Designing a minibinder against a Clp R domain protein

The binder covers a surface where several helices and loops meet the target's C-terminal tail, and where aromatic side chains lie among charged ones. The target is a Clp R domain-containing protein from Planctomycetia, and the sequence used may be one domain of it.

Target sequence: MNYDSLLLTDHAKRILIDAESRSRQMQCAGTNGAHVLLAIPRTPRTFAKLILDELDVNLVHARREVENALRADETGAASTDTIALIVENARLHVKNRRFPFVGSEHILLSIFELGEPCVCSAFERLGVPLQRAIACAERLIDEYG

Starting binder, 79 residues: MKKPSEMTEKELARQFSQFVRIMHAASQNGLVLSKELLKAIKELYEYMANSPSKHLQVALEHLSKAKLEKFIKNQEKKQ

In silico complex, binder last:
Amino acid sequence: MNYDSLLLTDHAKRILIDAESRSRQMQCAGTNGAHVLLAIPRTPRTFAKLILDELDVNLVHARREVENALRADETGAASTDTIALIVENARLHVKNRRFPFVGSEHILLSIFELGEPCVCSAFERLGVPLQRAIACAERLIDEYG
Amino acid sequence: MKKPSEMTEKELARQFSQFVRIMHAASQNGLVLSKELLKAIKELYEYMANSPSKHLQVALEHLSKAKLEKFIKNQEKKQ
Repeated sequence: MNYDSLLLTDHAKRILIDAESRSRQMQCAGTNGAHVLLAIPRTPRTFAKLILDELDVNLVHARREVENALRADETGAASTDTIALIVENARLHVKNRRFPFVGSEHILLSIFELGEPCVCSAFERLGVPLQRAIACAERLIDEYG
Repeated sequence: MKKPSEMTEKELARQFSQFVRIMHAASQNGLVLSKELLKAIKELYEYMANSPSKHLQVALEHLSKAKLEKFIKNQEKKQ
């Protein structure tokens, strides 16, 4: 996907590029929210990481659970390519707030809202309901974004 | 306008968000910002960039130092 024509922050762009690279490394048919979650820790000091920290998500445990959810999808290759949908939904959040740029926080909120099976399964195992994750992200975005 | 040292973290983040909106609109429309506003933007950025607050540090995601410096340079050429 060509991210240069989108108004993304440098952090958001790097996270999405890294997510696509990770999907290729894992030989997945497409890139989804689970790959994006795996990519977040590689970019330091992101708004997305602040949200995950507020949810008390242990990043080592989260990585393990997300990877396990991806492997439990027996057809790994049947993972739909949803990265465009993730970005499109994130743009709605930016538009609704009359802000010009999609940041890592909007990408993460979009992932929580879409509730893709691998993401939902991973967060269930982490003990973090997606409804709570959404509320936390929205609050921090409204307060600091 | 309040000085950054007189503002709460939430006030700082909101002001920074408004400056990001103003800078984007100015770039889109070819508008020239006053010297006073440019100084205020630089001052807020420097205050937030030097803060130990993780909340303020993540707000800086919306405008990199390089992009701010480029914007300022372009604005000064239009003076």

Every structure and binding effect described here is computed, and none is measured. Each trial alters the best design so far, beginning with the starting binder, and is compared with it. Changes are always to the binder.

How would you describe the impact of Q57I on binding?

Prediction: Strongly negative, most likely. Q57, in the binder's third helix, has no steady contact with the target. Isoleucine rests against target R45, but binder H62 trades its packing on target F47 and G145 for T9. The new contact may not make up for that shift, so Q57 stays.

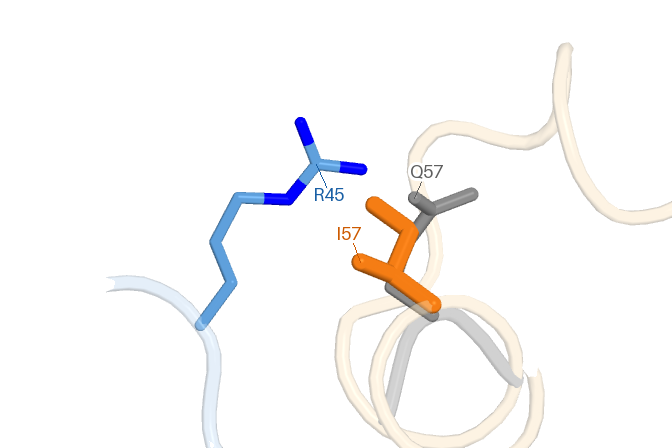
Q57I beside target R45, with the old side chain gray, the new one orange and the target's residues blue. Each close-up shows one of several predicted models, with close polar atoms joined by dashes; the text goes by what most predictions agree on, which may be fewer bonds.

Do E9R, A13R and K67M together make this a weaker binder of the target?

Prediction: Yes, much weaker, and the complex can no longer be modelled with confidence. In the first helix, E9 grazes target Y144 and A13 packs against it, while K67 in the fourth helix forms a salt bridge with target D10. Arginine may crowd Y144 and methionine cannot pair with an acid, but the effects cannot be separated.

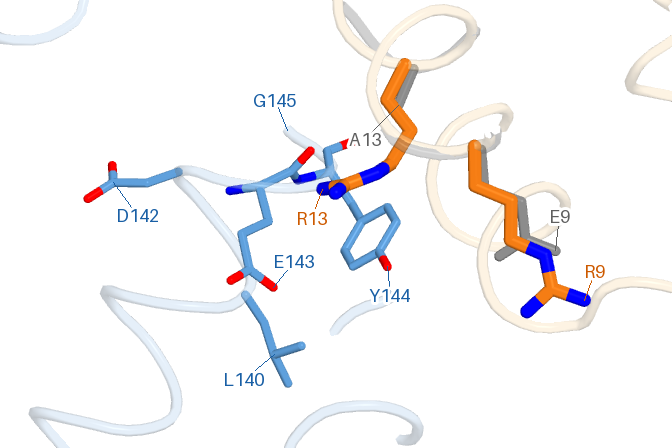
A13R and E9R, laid onto the earlier pose, near target E143, Y144 and G145.

Is binding lower or higher after A59Y and H62T?

Prediction: Far lower. In the third helix, A59 just brushes target Y144, while H62 lies against target F47, F99 and G145 and hydrogen-bonds to E105. The variant sits differently, with neither new residue in steady contact. Threonine may be too short to replace the histidine ring, though the bulky tyrosine could also be responsible.

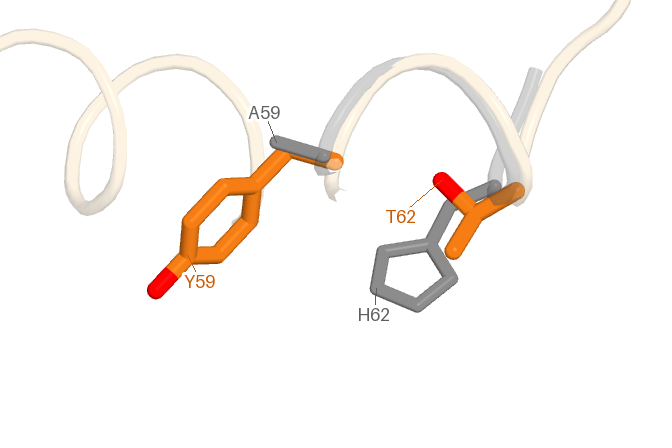
H62T and A59Y, with the old binder laid onto the new pose and no target residue near enough to draw.

Do A13L, K54E and E61A cost us anything in binding?

Prediction: Yes, a great deal, and no reliable pose emerges. Binder A13 touches target Y144, and binder K54 lies against target L50. E61, in the third helix, hydrogen-bonds to target T9, H11 and S104 and to the backbone of F47 and S104. Alanine cannot supply that network, which is a plausible cause, although the other changes may contribute.

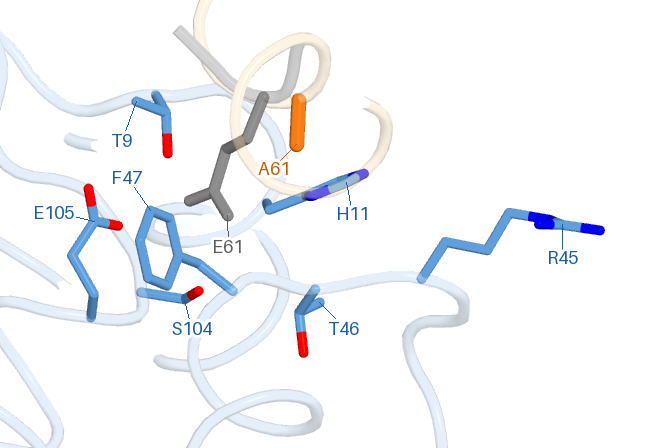
E61A, laid onto the earlier pose, among target T9, H11, F47, S104 and E105.

What is the impact of R21Q on binding?

Prediction: Very negative, most likely. From the first helix, R21 hydrogen-bonds to the backbone of target R97 and R98 and packs against F99. With glutamine, the binder's placement becomes uncertain. Arginine's reach and its positive, hydrogen-donating tip probably suit these backbone carbonyls better than a shorter, neutral amide does.

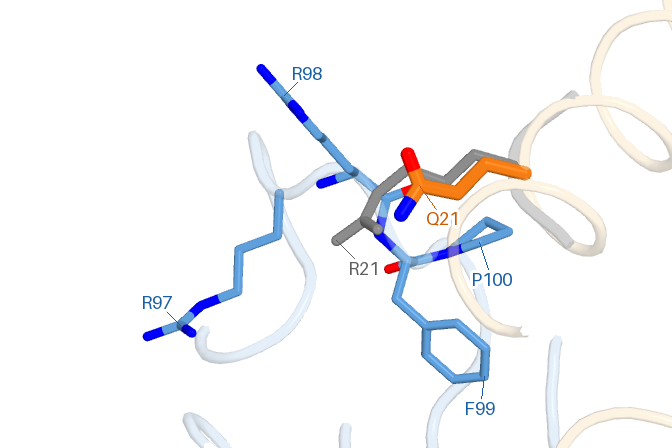
R21Q beside target R97, R98, F99 and P100.

Do E9F, H24Y and V58W weaken binding to the target?

Prediction: Yes, greatly, leaving no trustworthy model of the complex. Binder E9 skims target Y144, H24 in the first helix rests on target P100, and V58 in the third fits against target T46, F47 and L50. All become large aromatics. Tryptophan may overfill the space that valine occupies, but this trial cannot single it out.

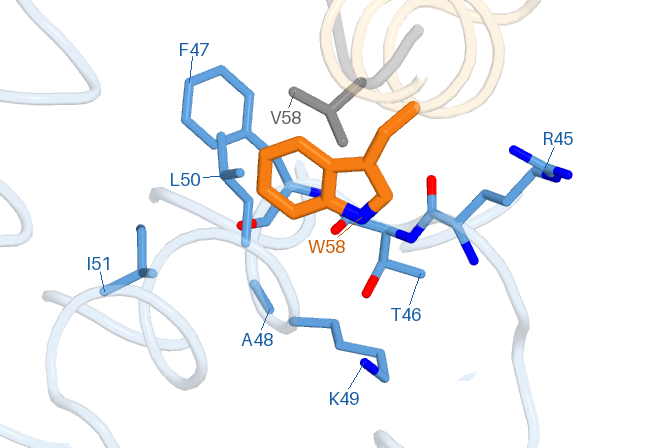
V58W, laid onto the earlier pose, near target T46, F47 and L50.

Is binding lower or higher with V20T and E61M?

Prediction: Much lower, with the binding position unresolved. V20, in the first helix, packs against target F99 and F101, and threonine would bring a hydroxyl to that oily patch. Methionine at binder position 61 has the length of glutamate or more, but lacks its carboxylate for bonding to target T9, H11 and S104. Either mismatch could matter.

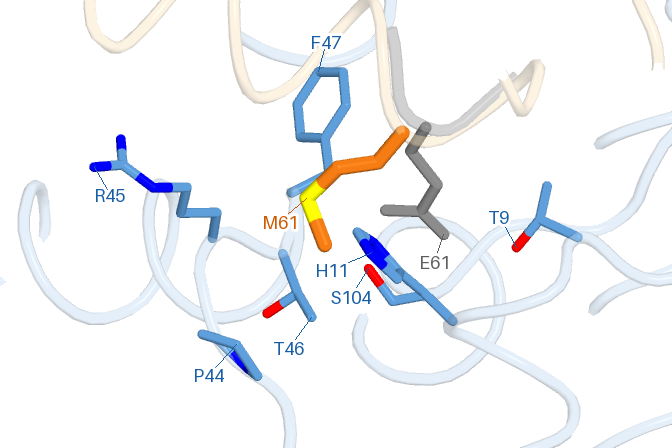
E61M, laid onto the earlier pose, near target T9, H11, F47 and S104.

Does A13Q cost any binding?

Prediction: Yes, a lot. Binder A13 sets its methyl group against target Y144, and with glutamine there is no dependable pose. Here the change is alone, so the position itself matters. The arginine and leucine variants also fare badly, in combination with other changes, which suggests too little room for a larger side chain.

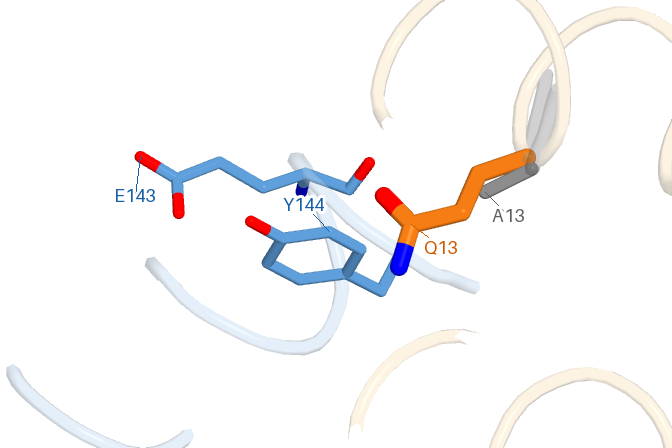
A13Q, laid onto the earlier pose, beside target E143 and Y144.

How would you describe the effect of E9L with V20T?

Prediction: Strongly negative, most likely, and the docking is again uncertain. Binder E9 has only a glancing contact with target Y144 to lose, whereas V20 lies against target F99 and F101. Both variants containing V20T do poorly, consistent with a need for a nonpolar group there. However, so does every variant that replaces E9, and neither position is tested alone.

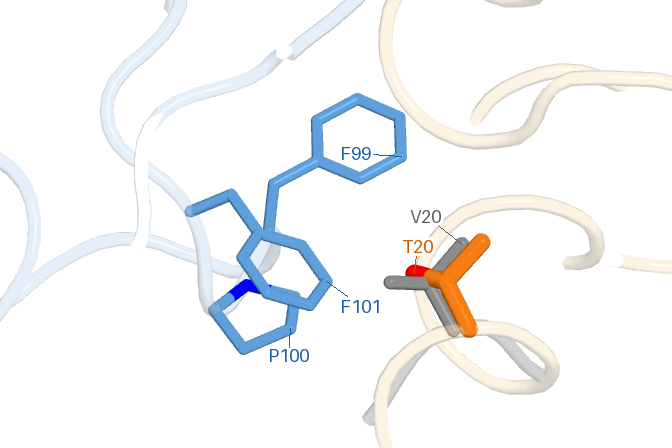
V20T next to target F99, P100 and F101.

Do H55Y and A59F make the binder weaker?

Prediction: Yes, weaker. In the third helix, H55 packs against target L50 and Y144, but tyrosine keeps only L50. F59 reaches target F47 and Y144, where alanine hardly touched the latter. Binder V58 picks up target R45, while E61 loses its hydrogen bond to target H11 and H62 leaves target G145. The larger rings may be competing for space around Y144.

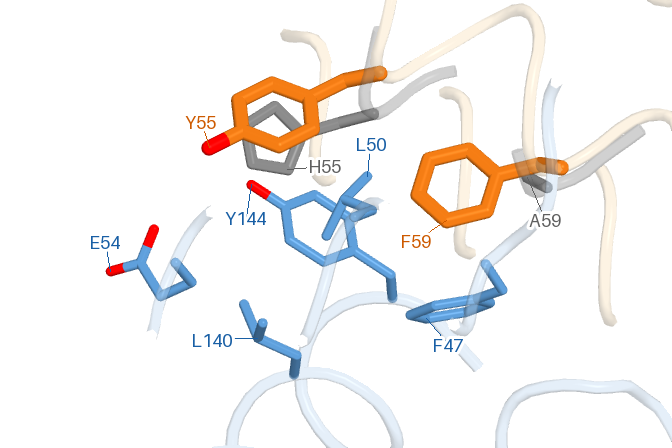
H55Y and A59F near target F47, L50, E54 and Y144.

Is binding lower or higher after R21E?

Prediction: Far lower, with no convincing arrangement of the complex. Glutamate cannot donate the hydrogen bonds that binder R21 gives to the backbone of target R97 and R98. Together with R21Q, this suggests that the loop wants a long donor. The starting binder is still the best design so far.

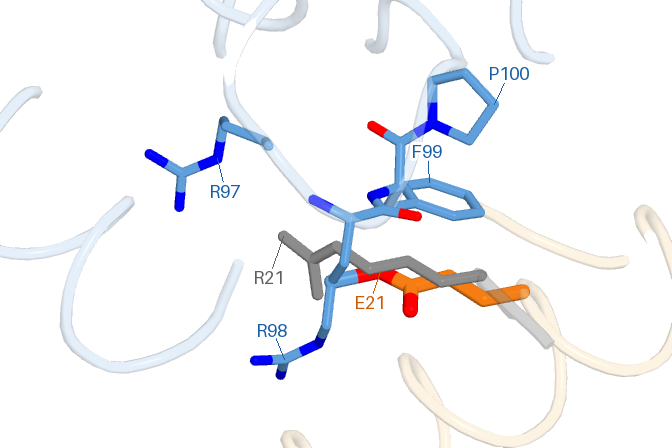
R21E beside target R97, R98, F99 and P100.

Do K39D, H55Y and A59P cost us anything in binding?

Prediction: No, they gain binding. Y55 keeps the histidine's packing on target L50 and Y144 and adds a hydrogen bond to target E54, although binder E61 loses its bond to target H11. P59 just grazes Y144, as alanine did, and position 39 in the second helix has no steady contact before or after. Since H55Y also appears in a poorer variant with F59, tyrosine may need a compact neighbour, but no change is isolated. All three are carried forward.

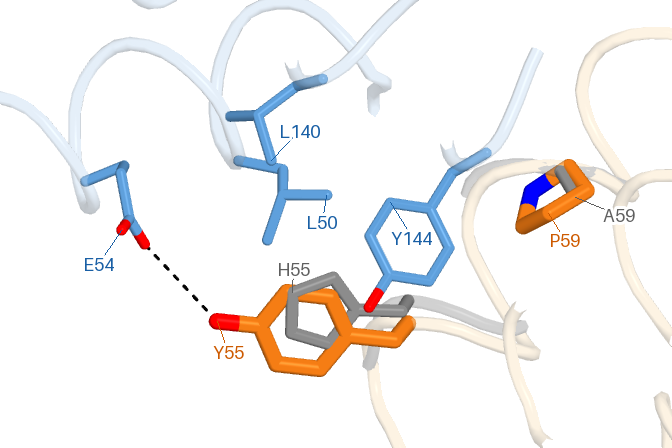
H55Y and A59P near target L50, E54 and Y144.

What is the impact of R21E and K54E together?

Prediction: Very negative, most likely. E21 loses arginine's bonds to the backbone of target R97 and R98 and only brushes F99. Binder position 54, formerly packed on target L50, now puts a negative charge near target D53. Binder V20 leaves target F101, H24 slides from target P100 to F99, and H62 exchanges target F47 for T9. R21E alone is already predicted to be damaging, so the share of K54E is unclear.

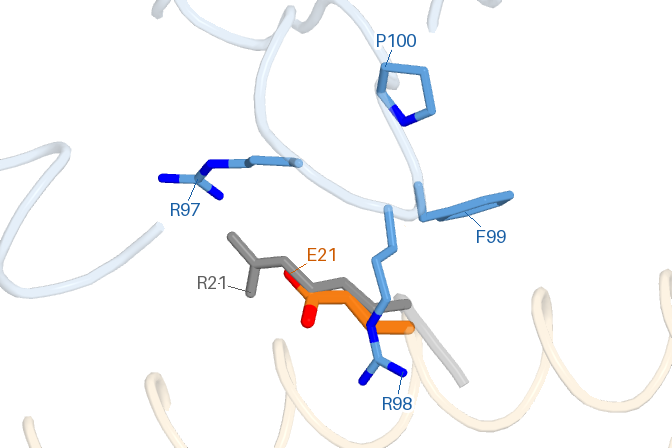
R21E with target R97, R98, F99 and P100.

Does R14K make this a weaker binder?

Prediction: No, a stronger one. R14, in the first helix, has no steady contact with the target. Lysine hydrogen-bonds to the backbone of target D142 and packs against E143. Both residues are positive, so the likely advantage is that lysine's slimmer tip fits this acidic helix end better. R14K joins the best design so far.

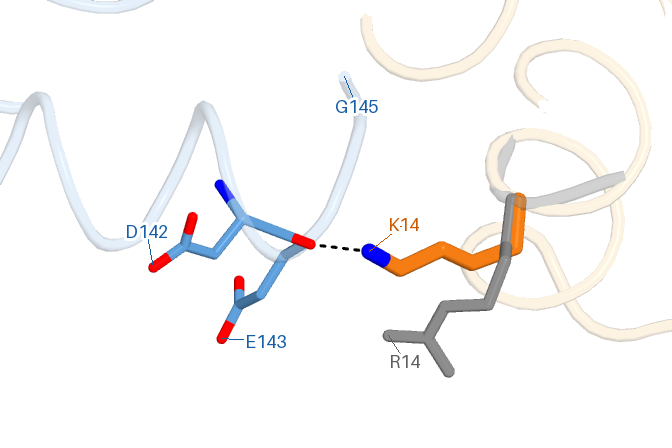
R14K beside target D142, E143 and G145.

Is binding lower or higher with S17Y and R21Q?

Prediction: Much lower. S17, in the first helix, hydrogen-bonds to the backbone of target G145. Tyrosine gives that up, packs against target F99, Y144 and G145, and bonds to E105. Q21 holds on to target R98 and F99 but loses R97, and binder H62 swaps target F47 for T9. The added contacts do not rescue a design lacking R21, and S17Y cannot be judged separately.

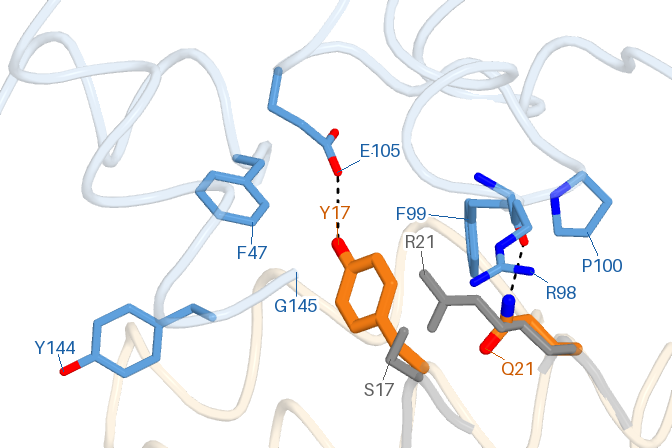
R21Q and S17Y among target F47, R98, F99, E105, Y144 and G145.

Does K10L cost anything in binding?

Prediction: No cost; binding holds at about the same level. Binder K10, in the first helix, packs against target E143 and Y144 and forms a salt bridge with E143. Leucine keeps the packing without the charge, so the hydrocarbon contact may be what counts here. With no clear gain, K10 is retained.

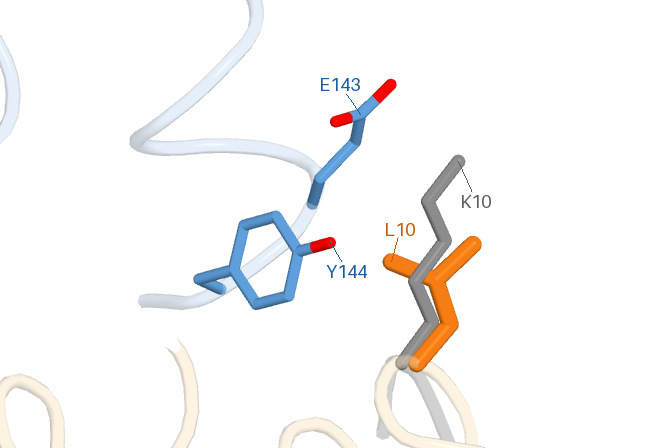
K10L against target E143 and Y144.

How would you describe the impact of Q18D and V58A?

Prediction: Positive, most likely. Position 18, in the first helix, makes no steady contact as either residue. A58 keeps valine's packing on target F47 and L50 but gives up T46, and binder E61 gains contact with target G103. A smaller side chain may let the third helix settle closer, which would also fit the poor result with tryptophan, but Q18D may contribute. Both changes are kept.

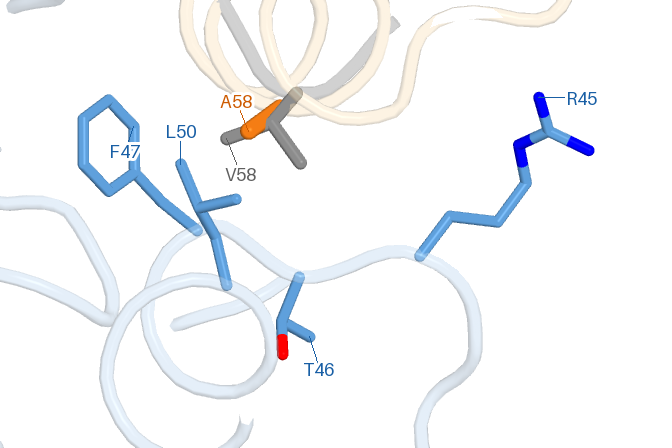
V58A near target T46, F47 and L50.

The best design overall carries R14K, Q18D, K39D, H55Y, V58A and A59P. It is predicted to bind far better than the starting binder, and its interface is modelled with confidence.

Final sequence: MKKPSEMTEKELAKQFSDFVRIMHAASQNGLVLSKELLDAIKELYEYMANSPSKYLQAPLEHLSKAKLEKFIKNQEKKQ

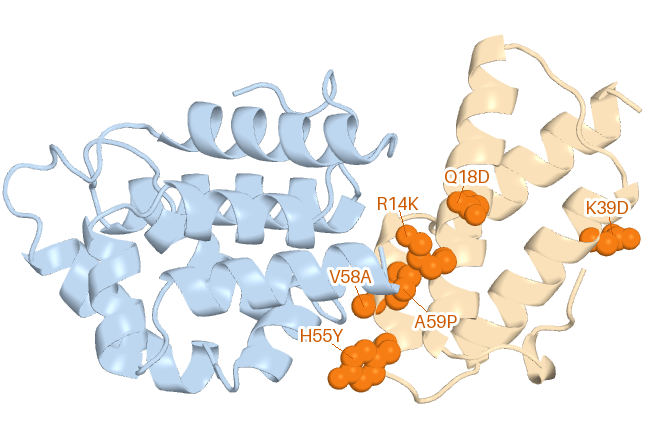
The whole final complex, with the target pale blue, the binder pale orange and the side chains that differ from the start shown as orange spheres.

What does this target want from a binder?

The predictions favor an interface carried by the binder's first and third helices. In the first, single changes support arginine at 21 for the backbone of target R97 and R98, alanine at 13 against target Y144, and lysine at 14 for the backbone of target D142. Position 10 accepts lysine or leucine. V20 on target F99 and F101, S17 at target G145 and H24 on target P100 persist, though they are never tested alone.

In the third helix, the predictions favor glutamine over isoleucine at 57, which hydrogen-bonds to target R45 in the final model. Combined changes point less firmly to glutamate at 61 for target T9 and S104, histidine at 62 for target F47, F99 and E105, tyrosine at 55 for target L50, E54 and Y144, and compact residues at 58 and 59.

They argue most clearly against replacing R21 or enlarging A13, and more tentatively against bulky rings at 58 or 59, a polar group at 20, an acid at 54 and removal of the carboxylate at 61.